An antibody on a DUF424 protein: following the side chains at the interface

The starting design is an antibody Fv, a heavy-chain and a light-chain variable domain side by side, placed against a DUF424 domain-containing protein from the archaeon Caldisphaera. The target sequence shown may be only one domain of that protein. Everything said here about structure and binding was computed, and nothing was measured. Residues are numbered sequentially along each chain.

Target: MSYYINIINLETGEIMISMADKEIIGKKFEQRDGIVIDVDQNFYGSKLVDDEEALIYLKSADILILTGSKIVDMAIKEGIVNPDSVLEINGVKHVQVYKFAF
Starting design: VH: EVQLLESGGGLVQPGGSLRLSCAASGFTFSSSAMSWVRQAPGKGLEWVSAISGSGDRTYYADSVKGRFTISRDNSKNTLYLQMNSLRDEDTAVYYCAKITSKYGAYIFSDWGQGTLVTVSS VL: DIQMTQSPSSLSASVGDRVTITCQASQDVGIALNWYQQRPGKAPKLLIFEATRLATGVPSRFSGSGSGTDFTFTISSLQPEDIATYYCQQYVTLPLTFGQGTKLEIK

The heavy chain gathered around the target's C-terminal tail. Heavy-chain A33, A50, Y59, I99 and Y106 all rested against the target's F102, while the side chains of heavy-chain R57 and Y59 hydrogen-bonded to the tail's backbone. Heavy-chain Y103 leaned on the target's L87, and its own backbone bonded to that of Q96. The light chain covered the neighboring strands. Light-chain I31 met the target's F43 and I65, light-chain E50 hydrogen-bonded to H94 and Q96, light-chain Y91 bonded to Q96 and lay on Y98, and light-chain L94 touched F100 and F102. This was the first parent, the design against which the next was compared.

The sequence containing light-chain I31K was predicted to bind the target far more loosely than the parent, which stayed in place. In the parent, I31 sat against F43 and I65 of the target, a greasy pair. With lysine there, the model offered no placement that could be trusted, so the new contacts are unknown. A charged group is a poor match for such a surface, which may be part of the reason.

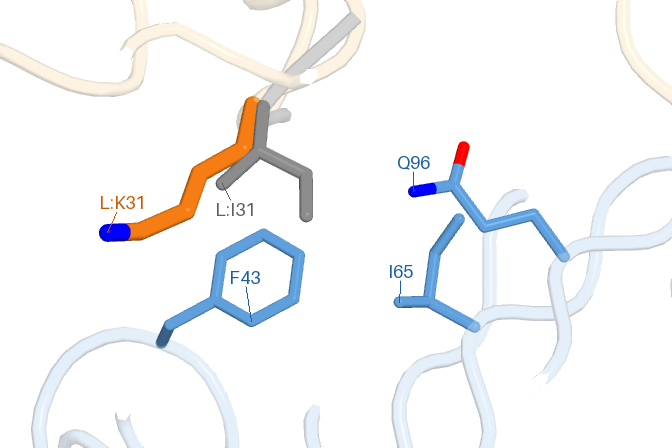
Light-chain I31K, shown with the target's F43, I65 and Q96; the old side chain is gray, the new one orange and the target's residues blue. Dashes in these pictures mark polar contacts in a single prediction; the description keeps to bonds found in a majority of the models.

As for light-chain R53L, the binder was predicted to end up binding better than the parent, and this design became the new parent. Arginine had only skimmed a patch of the target running from I35 to I37, with L87 and H94 beside it. Leucine settled against V36 and L87. An uncharged, greasy side chain probably suits those residues better than a charged one. Heavy-chain Y106 also gained a hydrogen bond to the backbone of the target's F100.

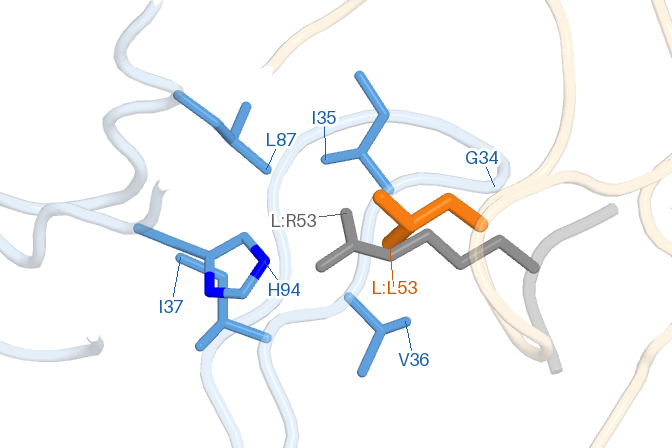
Light-chain R53L, shown with the target's G34, I35, V36, I37, L87 and H94.

In the heavy-chain G104E + light-chain E50D variant, the binder's hold on the target was modelled as much weaker, and the parent was kept. G104 had lain lightly near the target's S85, Q96 and Y98, while E50 hydrogen-bonded to H94 and Q96. Neither new side chain received a reliable position. Glutamate adds bulk and charge where glycine had no side chain, and aspartate is shorter than glutamate; either change could have hurt, and this design cannot separate them.

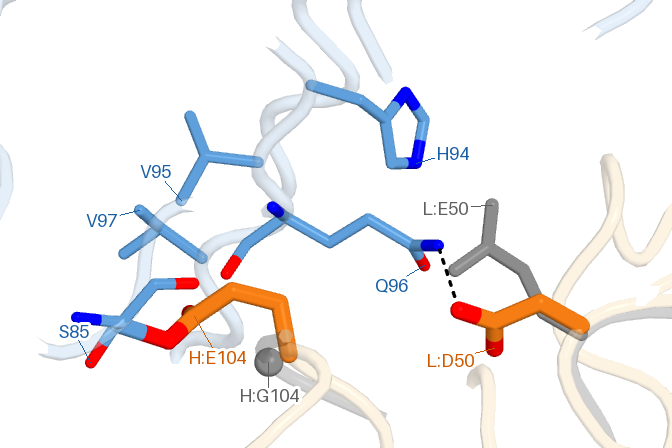
Heavy-chain G104E and light-chain E50D, shown with the target's S85, H94, V95, Q96 and V97.

Light-chain I31K, made this time on the parent carrying L53, was flagged as probably indistinguishable from that parent, which was not replaced. Isoleucine had touched the target's F43, I65 and Q96; lysine kept only F43. The same replacement had been predicted to be far worse on the starting design, so its cost seems to depend on the surroundings. The contacts do not show why.

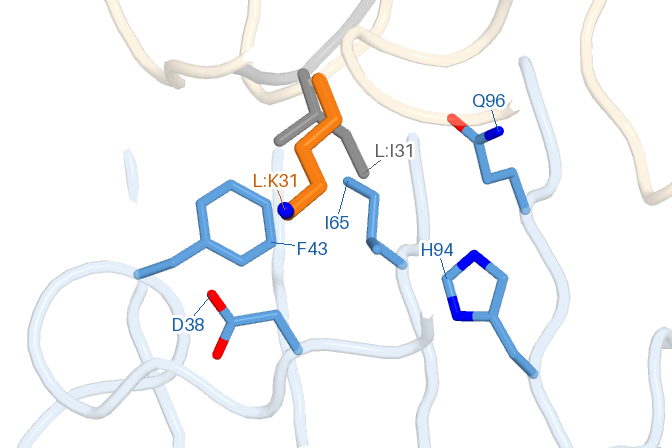
Light-chain I31K on the later parent, shown with the target's D38, F43, I65, H94 and Q96.

The affinity predicted for heavy-chain A50L trailed that of the parent, which was retained. Small A50 had nestled against the target's F102, but leucine held no steady contact with the target. Nearby, heavy-chain R57 and Y59 lost their hydrogen bonds to the backbone of A101, and Y59 came away from F102. Heavy-chain Y106 picked up a bond to A101's backbone, evidently not enough to compensate. Leucine was perhaps too large for the space beside F102.

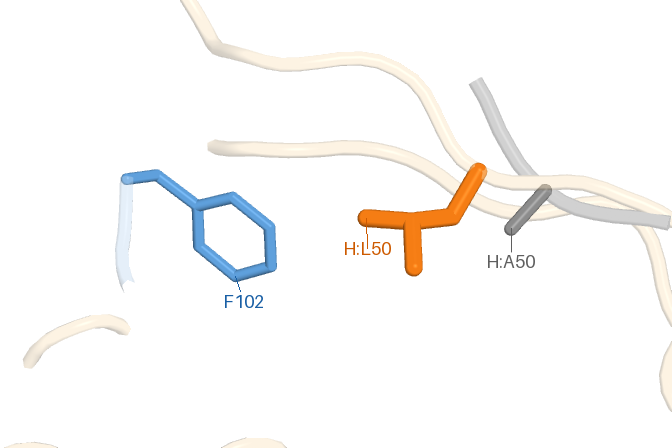
Heavy-chain A50L, shown with the target's F102.

With heavy-chain Y103F made, recognition of the target was expected to continue unaltered, and the parent stayed. Tyrosine had rested on the target's V86 and L87, with its backbone bonded to that of Q96. Phenylalanine kept all of this. The two side chains differ only by a hydroxyl, which therefore seems to matter little here.

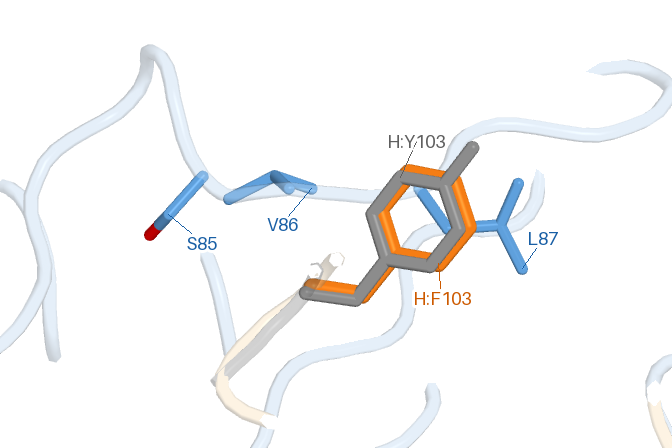
Heavy-chain Y103F, shown with the target's S85, V86 and L87.

The sequence containing light-chain V29I + V92Y was predicted to bind the target far more loosely, so the parent remained. V29 had come close to the target's M16, and V92 had grazed L10, I63, Y98 and F100. The model could not place either new side chain dependably. Both are larger than valine, so crowding is possible, but the blame cannot be assigned to one or the other.

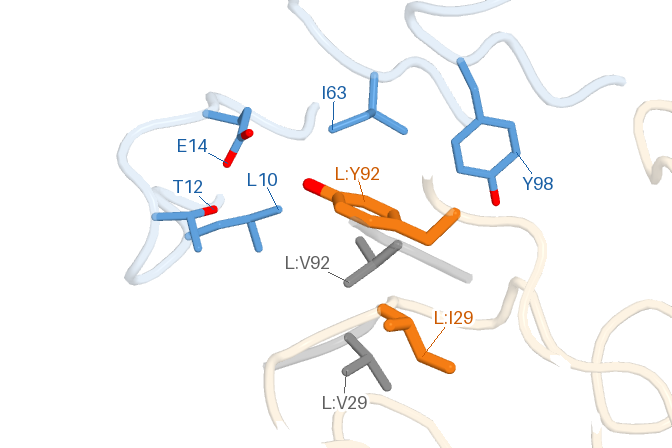
Light-chain V92Y and V29I, shown with the target's L10, T12, E14, I63 and Y98.

As for heavy-chain S31N + light-chain P95S, the binder was predicted to end up binding better, and this design became the parent. Neither position touched the target steadily before or after. The one recorded change was a loss: the hydrogen bond from heavy-chain R57 to the backbone of the target's F102. The contacts do not explain the gain, and the two replacements were never tested apart.

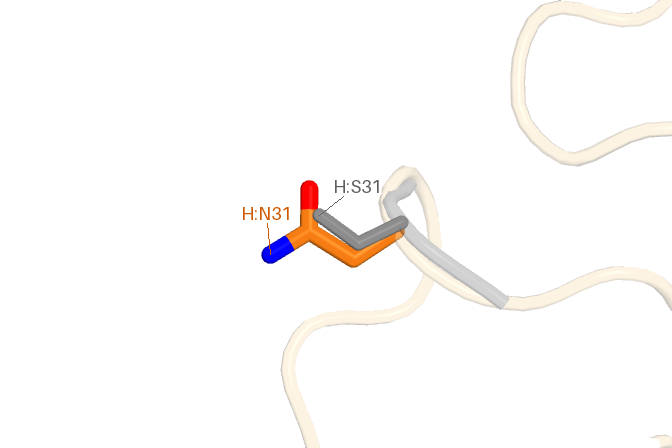
Heavy-chain S31N, with no target residue close enough to be drawn.

In the heavy-chain Y103V variant, the binder's hold on the target was modelled as much weaker, and the parent was kept. Valine still touched the target's L87, and its backbone still bonded to that of Q96. The only listed loss was distant, between light-chain S67 and the target's F43. The contacts alone hardly account for so large a drop. Since phenylalanine had been tolerated here, a broad aromatic ring may be what this position needs.

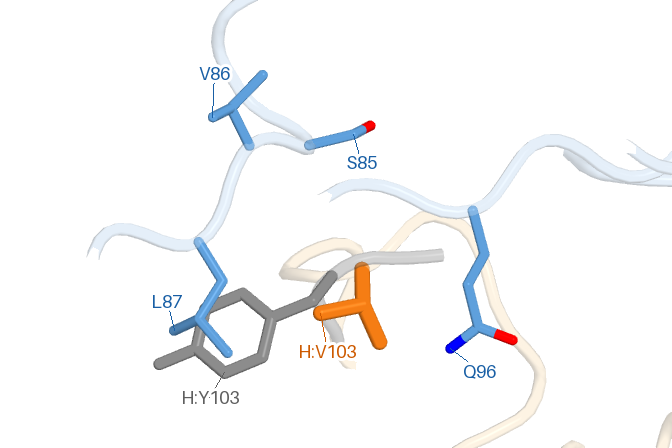
Heavy-chain Y103V, shown with the target's S85, V86, L87 and Q96.

Heavy-chain Y106S was flagged as probably looser than the parent, which held its place. Tyrosine had lain against the target's F100 and F102; serine only grazed F102. The hydrogen bond from heavy-chain Y59 to the backbone of A101 disappeared as well. A small polar side chain probably cannot replace the aromatic surface that tyrosine offered to two phenylalanines.

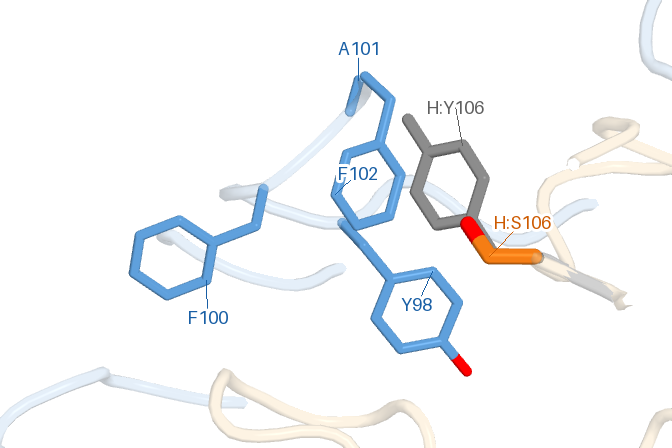
Heavy-chain Y106S, shown with the target's Y98, F100, A101 and F102.

The affinity predicted for heavy-chain Y59L fell far short of the parent's, and the parent was retained. Tyrosine had combined contact with the target's F102 and a hydrogen bond to the backbone of A101. Leucine kept the first but cannot form the second, a likely part of the cost. Other contacts moved too: heavy-chain I99 left F102, and the backbone bond between heavy-chain Y103 and Q96 was lost.

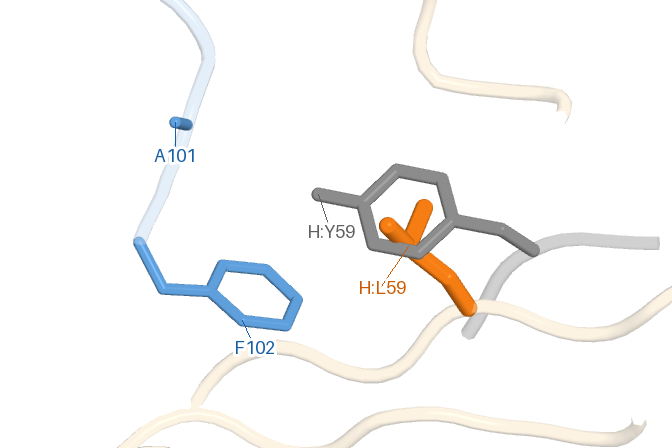
Heavy-chain Y59L, shown with the target's A101 and F102.

With light-chain L94P made, recognition of the target was expected to improve, and this design became the parent. Leucine had touched the target's F100, whereas proline lay against A101 and F102. Heavy-chain Y106 moved from F100 to Y98 and A101, and heavy-chain R57 gained a hydrogen bond to the backbone of F100. Against that, heavy-chain Y103 lost its backbone bond with Q96, and light-chain Q27 lost its bond to the backbone of E11. Proline is still nonpolar, so it suits this greasy tail, but the mixed contacts do not fully explain the gain.

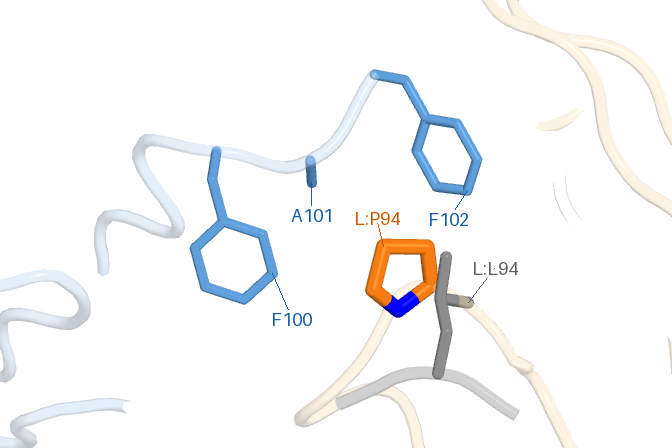
Light-chain L94P, shown with the target's F100, A101 and F102.

The sequence containing light-chain L53T + Y91Q was predicted to bind the target far more loosely, and the parent stayed. L53 had rested on the target's I35, while Y91 had hydrogen-bonded to Q96 and covered Q96 and Y98. No trustworthy position emerged for either new side chain. Both replacements put a smaller or non-aromatic polar group in place of a greasy or aromatic one, and either could be responsible.

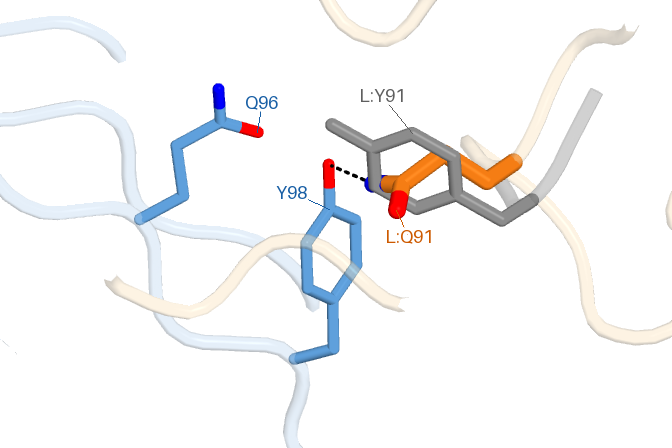
Light-chain Y91Q, shown with the target's Q96 and Y98.

As for light-chain Y91M, the binder was predicted to end up binding much worse, so the parent was kept. Here position 91 changed alone. Methionine lost the hydrogen bond to the target's Q96 and hardly reached Y98. Some contacts returned elsewhere, including the backbone bond between heavy-chain Y103 and Q96, without rescuing the prediction. Methionine has neither tyrosine's ring nor its hydroxyl, which probably explains much of the loss.

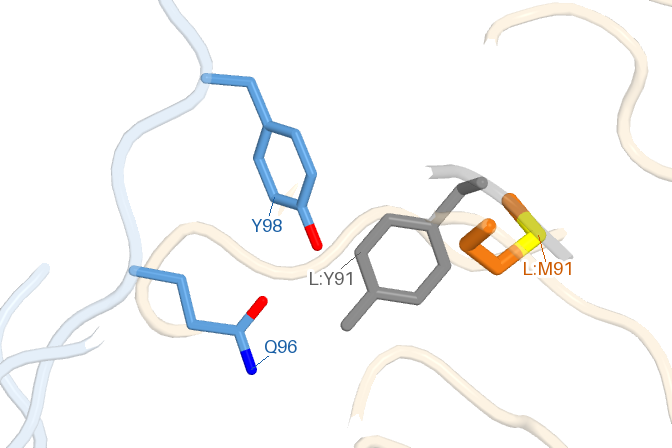
Light-chain Y91M, shown with the target's Q96 and Y98.

In the light-chain E50N + T93S variant, the binder's hold on the target was modelled as much weaker, and the parent remained. E50 had hydrogen-bonded to the target's H94 and Q96; asparagine, shorter and uncharged, kept only the bond to Q96. T93 had rested on T12, a contact that serine gave up. Both losses may count, and the design does not divide them.

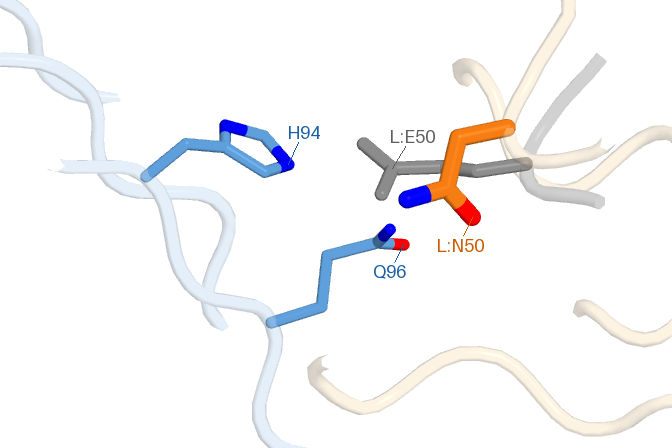
Light-chain E50N, shown with the target's H94 and Q96.

The best design overall was therefore the one carrying light-chain R53L, heavy-chain S31N, light-chain P95S and light-chain L94P, predicted to bind far better than the starting design.

Final design: VH: EVQLLESGGGLVQPGGSLRLSCAASGFTFSNSAMSWVRQAPGKGLEWVSAISGSGDRTYYADSVKGRFTISRDNSKNTLYLQMNSLRDEDTAVYYCAKITSKYGAYIFSDWGQGTLVTVSS VL: DIQMTQSPSSLSASVGDRVTITCQASQDVGIALNWYQQRPGKAPKLLIFEATLLATGVPSRFSGSGSGTDFTFTISSLQPEDIATYYCQQYVTPSLTFGQGTKLEIK

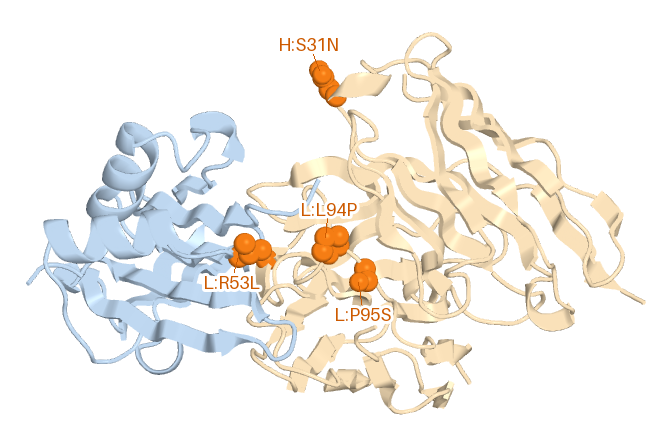
The whole final complex, with the target pale blue, the binder pale orange, and the side chains that differ from the start as orange spheres.

What this target wants, as far as the predictions favor anything, is a greasy, partly aromatic cradle for its tail, F100 to F102, and well-matched polar contacts on the strand beside it. At the tail, they favor a small residue at heavy-chain 50, tyrosine at heavy-chain 59 for both contact and hydrogen bonding, and tyrosine rather than serine at heavy-chain 106. Proline was preferred to leucine at light-chain 94. Heavy-chain 103, against V86 and L87, appears to need an aromatic ring, with or without a hydroxyl.

On the light chain, tyrosine at 91 looks important for Q96 and Y98, and leucine at 53 was favored over arginine beside the greasy strand residues. Glutamate at 50 is the safest choice for H94 and Q96, although both of its replacements were tested alongside another change. Isoleucine at 31 is also the cautious choice, since lysine was predicted to be harmful on one parent and neutral on another. The benefit of heavy-chain N31 with light-chain S95 belongs, for now, to the pair. The predictions advise against bulk at heavy-chain 50 and against giving up the aromatic side chains around the tail and Y98.